# Fitting a minibinder to a MaoC-like domain

An exposed β-strand edge and a greasy helical surface ask different things of a partner: one needs backbone hydrogen bonds in register, the other side chains shaped to displace water. This MaoC-like domain-containing protein from Bacillaceae offers both, and an 88-residue minibinder has to accommodate them in one fold. All structures and binding effects here are model predictions, not experimental findings.

Target: MISFYEEMEIEITEHLVKQYAAVSGDTNPIHLLKAAANQAGFPIQVAHGMLSMAMGAKIISPLLLNGWMLSNYKMTFSSPLFVYDILRLKTEMVTQTNQRISLKAIGENQHRDRVVCGKIEFRNE

Starting binder: RRVRVTITARFESREAMEAAMEDAYELLQGNPNAAEELKAKIRKLREKGLPVVFFEGLHRSEASGDVSGGVEKTVESDDPDDPLADLF

Predicted structure:
Amino acid sequence: MISFYEEMEIEITEHLVKQYAAVSGDTNPIHLLKAAANQAGFPIQVAHGMLSMAMGAKIISPLLLNGWMLSNYKMTFSSPLFVYDILRLKTEMVTQTNQRISLKAIGENQHRDRVVCGKIEFRNE
Amino acid sequence: RRVRVTITARFESREAMEAAMEDAYELLQGNPNAAEELKAKIRKLREKGLPVVFFEGLHRSEASGDVSGGVEKTVESDDPDDPLADLF
């Protein structure tokens, strides 16, 4: 019985997005400049999809510390996540054996709109 | 109006996962655009033995059908009570 986070909440701030752009090198103006986002048809800057995956580390790290390896981390983004949105990421245990853990993840914004779904798989090698 | 993007990080073995984490750590520490405070926070987490998962990526859009290789990113947390929270 391994403890892990089943739910986490992240406020997407402009600072967080700028810092992620600097670290990743993904400086596409749609993430950094409101005017560029507007030209792309969005009301405000769009957060990087990879930022959401990076924030999922709170779910992943406890299992890594307990000897599991991350074998597959997949996220599908179905709606934009915007600067100033709040991402609520929930996980559900789908499979747990002595050799495998599979988690289903659902991410929603502050209005309960689904923005991401994913699968996080671990092996005990 | 909607573009669906799928991002996948896949590792075949623990050795591959650990090598990728080490590569990402080194890329961050050598990145002139990354803030020194962030580099220092990540060094502290690594010294404590906490796994630090980094993703550096290619953007991928399902509508475009682009093909890319494996992708690794830096992982950040903003929960101040979590050891990872000190990254942002």
């Amino acid at each position: 019985m391994i403890s892990f986070y089943e739910e986490m909440e992240i406020e997407i701030t402009e600072h967080l997005v700028k810092q992620y752009a600097a670290v990743s090198g993904d400086t596409n103006p749609i993430h950094l400049l409101k005017a560029a986002a507007n030209q792309a048809g969005f009301p405000i800057q769009v957060a990087h999809g990879m930022l959401s995956m990076a924030m999922g580390a709170k779910i992943i790290s406890p299992l890594l510390l307990n000897g599991w390896m991350l074998s597959n981390y997949k996220m599908t983004f179905s709606s934009p996540l915007f600067v100033y949105d709040i991402l609520r990421l929930k996980t559900e245990m789908v499979t747990q054996t002595n050799q495998r853990i599979s988690l289903k993840a659902i991410g929603e914004n502050q209005h309960r709109d689904r923005v991401v779904c994913g699968k996080i798989e671990f092996r005990n090698e | 109006r909607r573009v669906r993007v799928t991002i996948t990080a896949r590792f075949e073995s623990r050795e591959a996962m650990e090598a990728a984490m080490e590569d990402a750590y080194e890329l961050l520490q050598g990145n002139p655009n990354a803030a020194e405070e962030l580099k220092a926070k990540i060094r502290k987490l690594r010294e404590k033995g906490l796994p630090v998962v980094f993703f550096e990526g290619l953007h991928r859009s399902e509508a475009s059908g682009d093909v890319s290789g494996g992708v690794e990113k830096t992982v950040e947390s903003d929960d101040p009570d979590d050891p990872l929270a000190d990254l942002f």

Initially, the binder's first strand pairs with the target strand from Ser71 to Phe77, while its helices and loops touch target Gln19, Val23 and the region around Leu64. Every mutation is in the binder, and each candidate is compared with the parent, the best design so far.

## 1. Positions 28, 55 and 76

Leu28 to Gln, Phe55 to Tyr and Glu76 to Arg produce much looser predicted binding than the parent. Leu28, in the first helix, originally rests on target Val23, and the loop residue Phe55 on target Tyr73; Glu76 has no steady partner. Making two hydrophobic contacts more polar may be costly, but the candidate has no reliable pose to inspect.

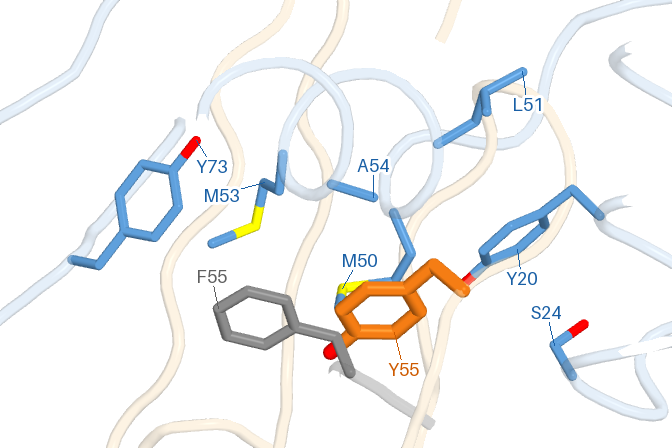
Phe55 to Tyr, overlaid on the parent's pose near target Met53 and Tyr73, with the old side chain gray, the new one orange and target residues blue. In every panel, a dashed line is a polar contact in that particular model; only those that persist from model to model count as bonds in the text.

## 2. Positions 76 and 78

Glu76 to Leu with Asp78 to Glu is a predicted loss for binding. Neither original residue, in the second strand and the following loop, consistently touches the target. The candidate's placement is uncertain, and contacts leave the loss unexplained.

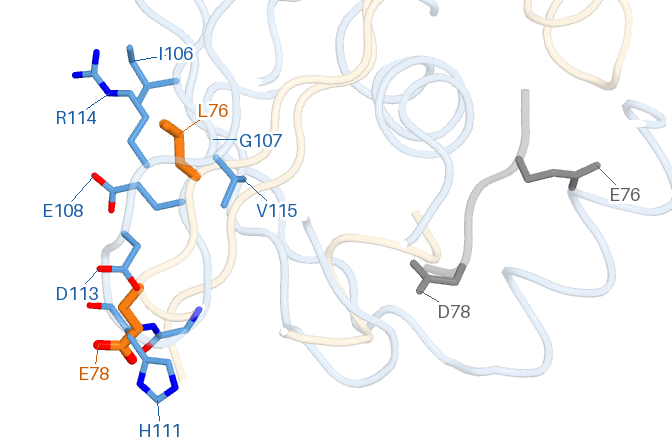
Glu76 to Leu and Asp78 to Glu, overlaid on the parent's pose near target Glu108, His111 and Arg114.

## 3. Positions 6, 13 and 88

In terms of predicted binding, Thr6 to Ser, Ser13 to Lys and Phe88 to Leu are neither a gain nor a loss. On the pairing strand, serine keeps the hydrogen bond to target Thr76 but, lacking threonine's methyl, loses contact with target Lys74. Position 13 still only grazes the target. The pose shifts and the terminal Leu88 finds target Phe77, perhaps compensating. The parent stays.

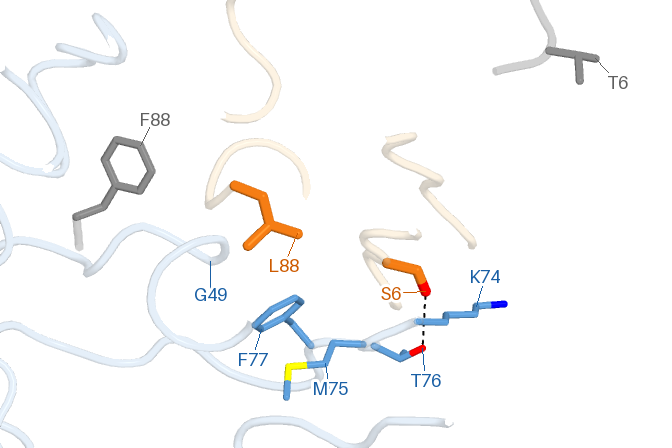
Phe88 to Leu and Thr6 to Ser near target Lys74, Thr76 and Phe77, with the old binder overlaid on the new pose.

## 4. Positions 11, 34 and 88

Phe11 to Tyr, Ala34 to Tyr and Phe88 to Lys give looser modelled binding. Tyr11 preserves the strand's contact with target Leu70 and backbone bond to target Ser71. In a shifted pose, position 34 in the second helix loses its glancing touch on target Val23, and Lys88 meets target Asp26. None of this clearly accounts for the decline.

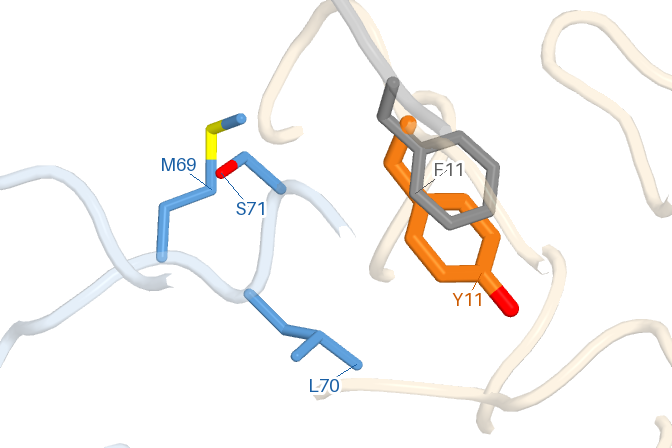
Phe11 to Tyr beside target Met69, Leu70 and Ser71.

## 5. Positions 6, 12 and 88

Thr6 to Ser, Glu12 to Lys and Phe88 to His are a computed loss for binding, with no dependable pose. Ser6 appeared in a neutral candidate, so suspicion falls on the other two. The parent's loop residue Glu12 hydrogen-bonds through its backbone to target Arg123, and a lysine there might be repelled.

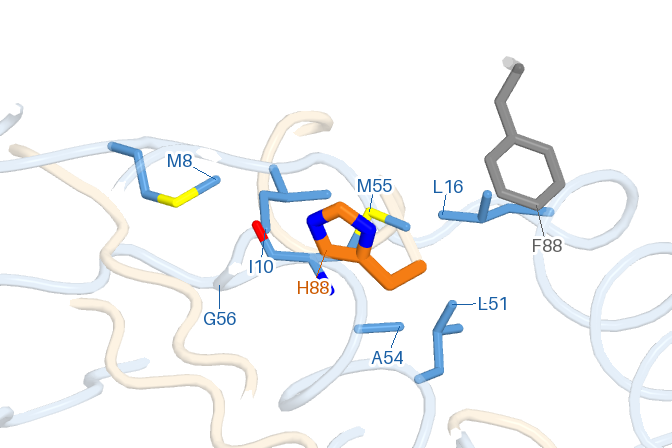
Phe88 to His, overlaid on the parent's pose near target Leu51, Ala54 and Met55.

## 6. Positions 13, 50 and 71

Ser13 to Leu, Leu50 to Met and Val71 to Tyr are a long step backward in predicted binding. In the parent's loops, Ser13 grazes target Met69 and Arg123, and Leu50 lies against target Leu65; Val71, in the second strand, has no regular partner. Added bulk could disturb the fit or the fold, but the pose is too uncertain to say.

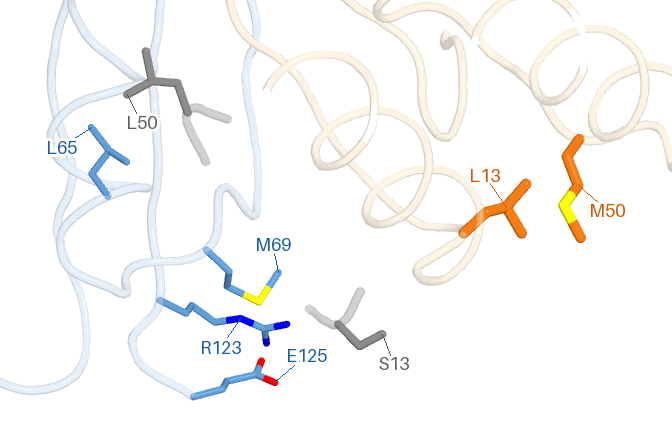
Ser13 to Leu and Leu50 to Met, overlaid on the parent's pose near target Leu65, Met69 and Arg123.

## 7. Positions 4, 28 and 88

Arg4 to Glu, Leu28 to Arg and Phe88 to Tyr produce far looser predicted binding, and no trustworthy pose. The mutations reverse a strand charge beside target Thr76 and put a charge where leucine met target Val23. Both polar replacements of Leu28 accompany large losses, suggesting a hydrophobic preference, although neither was tried alone.

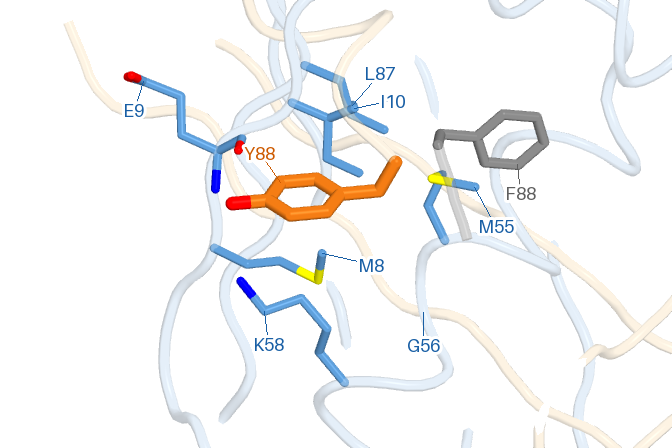
Phe88 to Tyr, overlaid on the parent's pose near target Ile10, Met55 and Lys58.

## 8. Positions 59 and 84

His59 to Met with Leu84 to Asp is binding-neutral in the model. Position 59, in the third helix, trades a glancing touch on target Asp26 for packing against target Met50. Position 84, in the last helix, has no steady partner either way. The new hydrophobic contact brings no net benefit, and the starting design remains the parent.

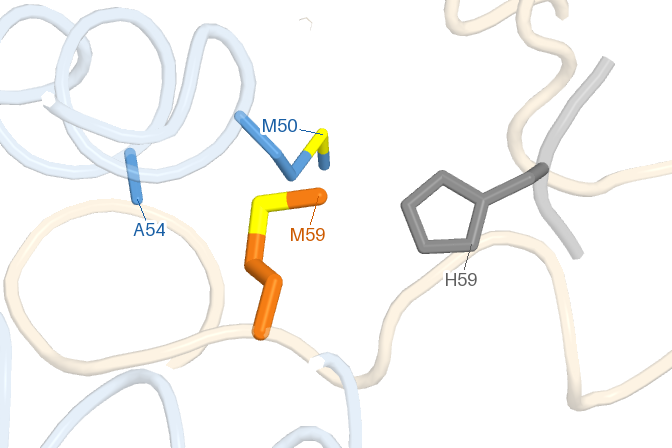
His59 to Met near target Met50 and Ala54, with the old binder overlaid on the new pose.

## 9. Positions 21, 27 and 87

Met21 to Val, Leu27 to Phe and Leu87 to Ile are an improvement in predicted binding. The pose shifts. In the first helix, Val21 settles against target Leu64, which methionine only brushed, and Phe27 spreads across target Leu16, Gln19, Tyr20 and Val23. In the last helix, Ile87 reaches target Ile30, Phe42 and Val46. Neither leucine had a steady contact, so added hydrophobic burial is the likely explanation. All three carry forward.

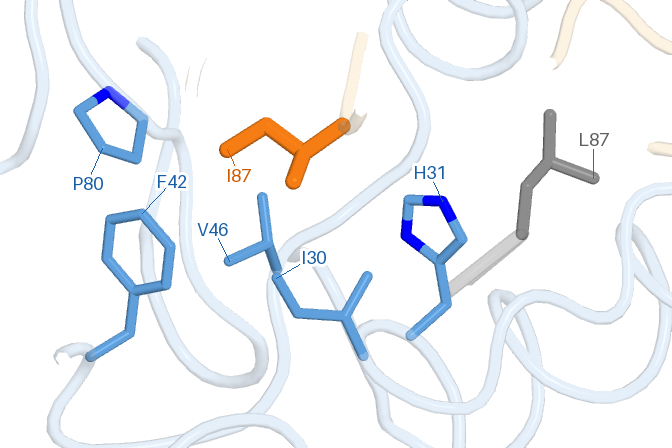
Leu87 to Ile near target Ile30, Phe42 and Val46, with the old binder overlaid on the new pose.

## 10. Positions 7 and 17

Ile7 to Val and Met17 to Ala produce tighter predicted binding. Val7 keeps its backbone bond to target Met75 and its contact with target Met53, giving up target Gly49, Met50 and Phe77. Ala17, in the first helix, retains target Leu70 but releases target Leu64 and Met69. Smaller side chains may let that helix seat better: binder Val21 now also meets target Ala57 and Ser61, and binder Gln29 hydrogen-bonds to target Lys58. This becomes the parent.

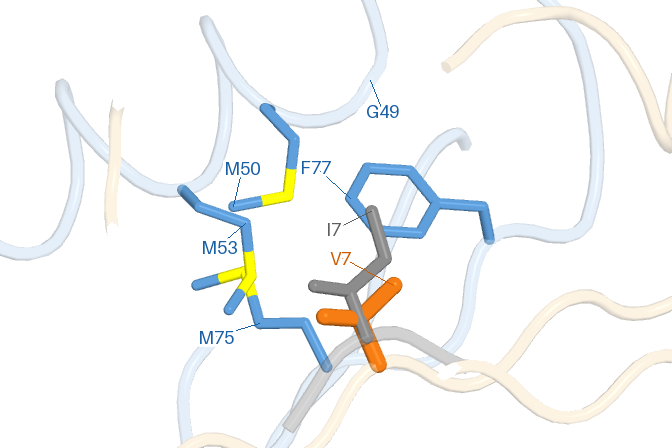
Ile7 to Val among target Met50, Met53, Met75 and Phe77.

## 11. Positions 7, 9 and 27

Val7 to Ile, Ala9 to Leu and Phe27 to Glu are a large predicted loss for binding. The strand gains packing: Ile7 recovers target Met50 and Phe77, and Leu9 reaches target Met53 and Tyr73. But Glu27 abandons the whole patch around target Tyr20. A carboxylate is a poor substitute for an aromatic face, which probably outweighs the additions.

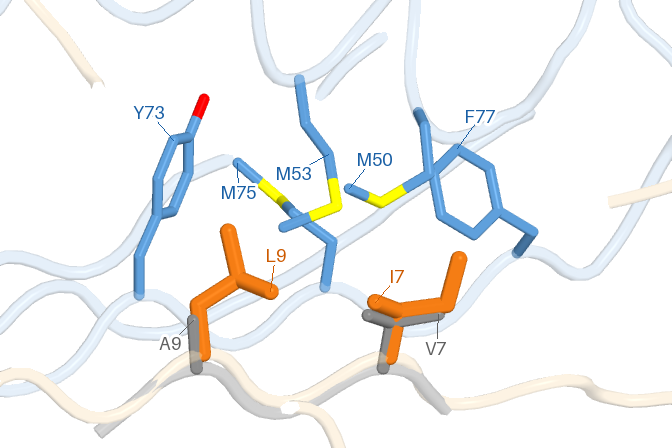
Val7 to Ile and Ala9 to Leu beside target Met53, Tyr73 and Phe77.

## 12. Positions 7 and 27

Val7 to Phe with Phe27 to His is a major step backward in modelled binding. Phe7 adds target Gly49, Met50 and Phe77, but the pose shifts and the first helix loses contact with target Ala54, Ala57 and Ser61. His27 holds none of phenylalanine's contacts. Crowding at 7, polarity at 27 or both could be responsible.

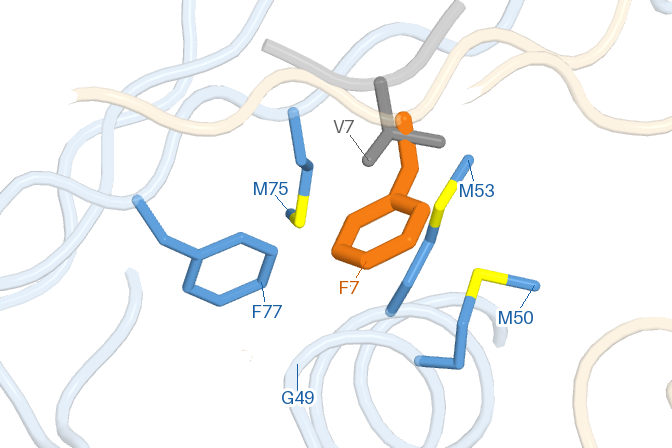
Val7 to Phe among target Gly49, Met50, Met53 and Phe77.

## 13. Positions 4 and 39

Arg4 to Met and Lys39 to Asp give much looser computed binding. Met4 still lies against target Thr76. In the second helix, Lys39 rests on target Val23, presumably through its aliphatic stem, and the short aspartate loses that contact. Binder Phe55 also leaves target Ser24. Both mutations remove positive charge, so electrostatics may contribute.

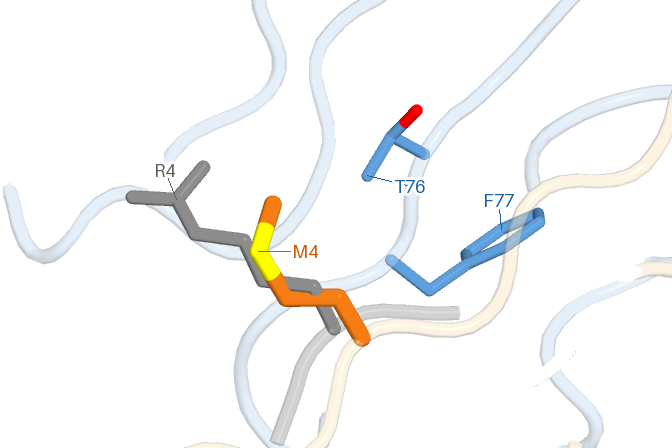
Arg4 to Met beside target Thr76 and Phe77.

## 14. Positions 55 and 87

Phe55 to Glu with Ile87 to Ala is a heavy predicted loss for binding. In this parent, Phe55 covers target Tyr20, Val23 and Ser24; glutamate holds none of them, and neighboring binder Phe54 loses contacts too. Ala87 still touches target Val46 but loses the backbone bond to target Gly49. Two hydrophobic anchors appear to weaken together.

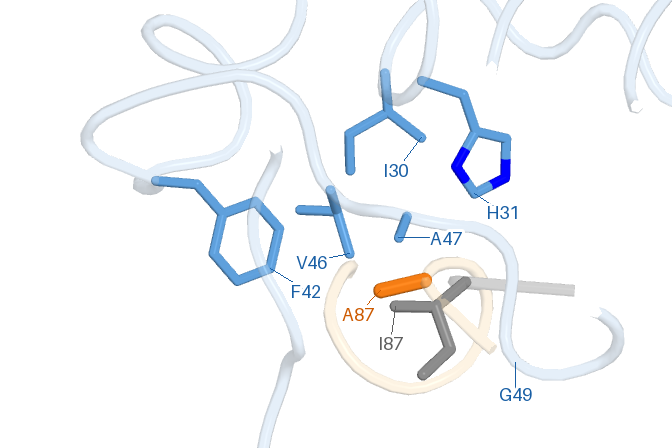
Ile87 to Ala near target Phe42, Val46 and Gly49.

## 15. Positions 38 and 55

Leu38 to Thr and Phe55 to His are a substantial step backward in predicted binding. Thr38, in the second helix, keeps touching target Val23. His55 retains target Tyr20 and hydrogen-bonds to target Asp26, but leaves target Val23 and Ser24, while binder Phe54 loses its backbone bond to target Tyr20. The new polar bond apparently cannot repay the lost nonpolar cover.

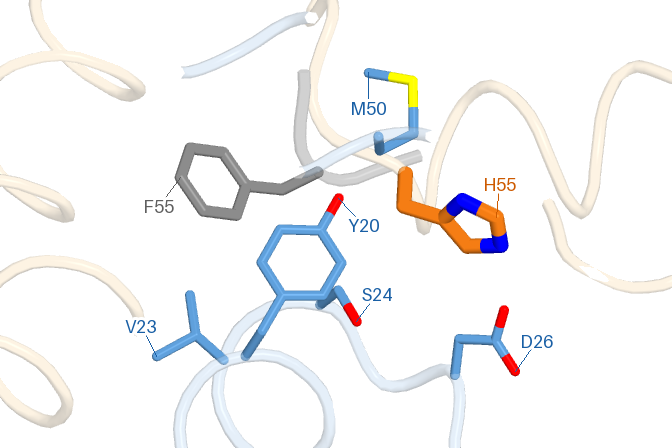
Phe55 to His near target Tyr20, Val23, Ser24 and Asp26.

## 16. Positions 9, 29 and 54

Ala9 to Ile, Gln29 to Glu and Phe54 to Leu produce about equivalent predicted binding. Ile9 adds packing on target Met53, and Glu29 turns the hydrogen bond with target Lys58 into a salt bridge. In the loop, Leu54 keeps target Met53 and the backbone bond to target Tyr20, but loses target Ala54, Ala57 and Tyr73. Gains and losses may cancel, and the parent stays.

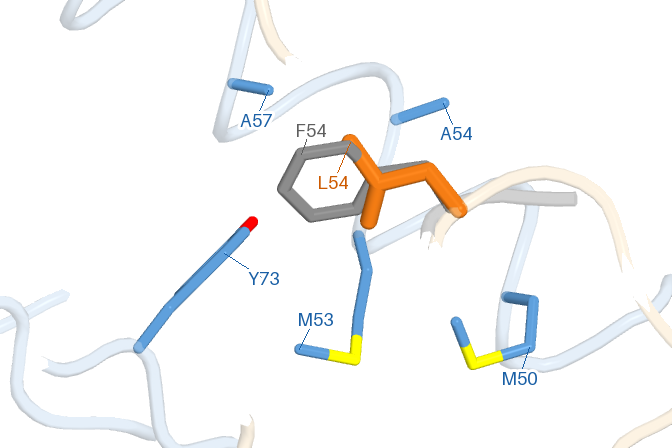
Phe54 to Leu near target Met53, Ala54, Ala57 and Tyr73.

## 17. Positions 27, 54 and 88

Phe27 to Asp, Phe54 to His and Phe88 to Leu are a severe loss for modelled binding. Leu88 preserves the parent's contacts with target Gly49, Met50 and Phe77. Asp27 loses its patch entirely, and His54 leaves the hydrophobic surface around target Met53 to touch only target Ser24. These two polar replacements are the likelier causes.

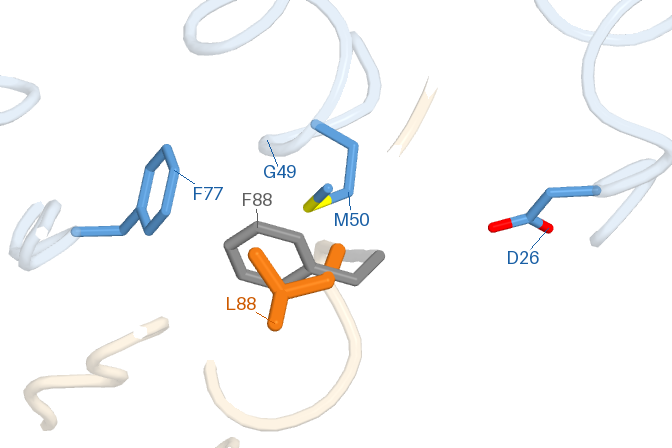
Phe88 to Leu near target Gly49, Met50 and Phe77.

## 18. Positions 9, 23 and 25

In terms of predicted binding, Ala9 to Ile, Asp23 to Leu and Tyr25 to Leu improve on the parent. Ile9 keeps its backbone bond to target Tyr73 and adds packing against that residue and target Met53. In the first helix, Leu25 retains target Lys58 and adds target Ser61, while position 23 remains without a steady partner. Better nonpolar fit plausibly outweighs the loss of binder Gln29's hydrogen bond, though no mutation is isolated. All three are kept.

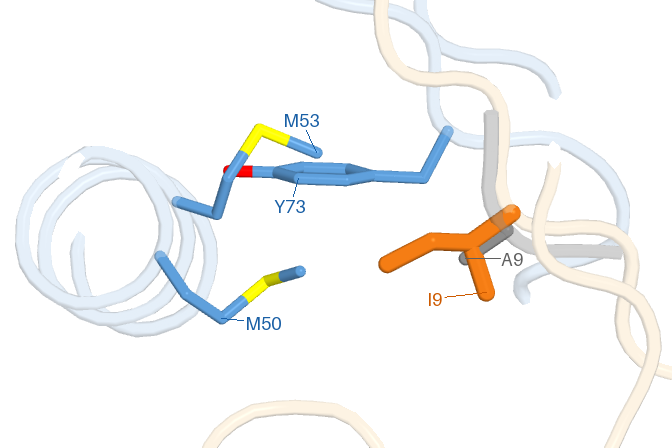
Ala9 to Ile beside target Met50, Met53 and Tyr73.

## What this target wants

Candidate 18 is the best overall, with a confidently modelled interface and far better predicted binding than the start.

Final binder: RRVRVTVTIRFESREAAEAAVELALEFLQGNPNAAEELKAKIRKLREKGLPVVFFEGLHRSEASGDVSGGVEKTVESDDPDDPLADIF

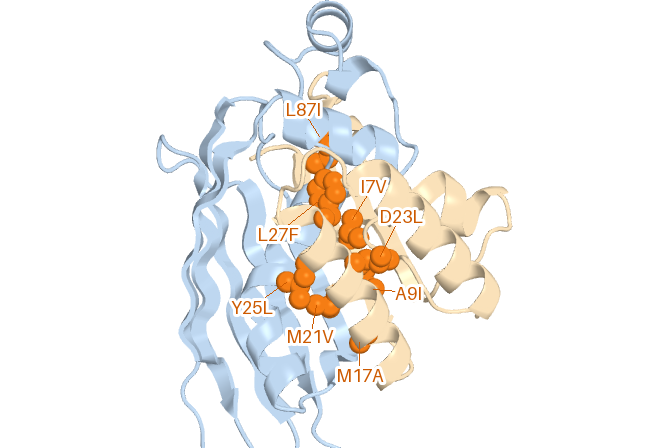
The final complex, with the target pale blue, the binder pale orange and side chains that differ from the start shown as orange spheres.

The predictions favor a paired strand flanked by hydrophobic packing. Binder positions 5, 7, 9 and 11 make backbone bonds to target Phe77, Met75, Tyr73 and Ser71, with Val7 and Ile9 sharing target Met53. Along the first helix, the favored set is a small Ala17 and aliphatic Val21, Leu25 and Leu28, facing the target from Leu70 to Met55.

Binder Phe27 and Phe55 cover the patch around target Tyr20 and Val23, supported by binder Leu38 and Lys39. Position 54 suits a large hydrophobe against target Met53, and binder Ile87 and Phe88 close over target Val46, Gly49, Met50 and Phe77. Leucine seems tolerable at 54, and keeps the contacts at 88.

The models argue against polar or charged replacements at binder positions 27, 28, 54 and 55, and more tentatively against aspartate at 39 or a bulky ring at 7. Because the mutations came in groups, these preferences are inferences, but an extra contact or hydrogen bond never rescues predicted binding here when an aromatic anchor turns polar.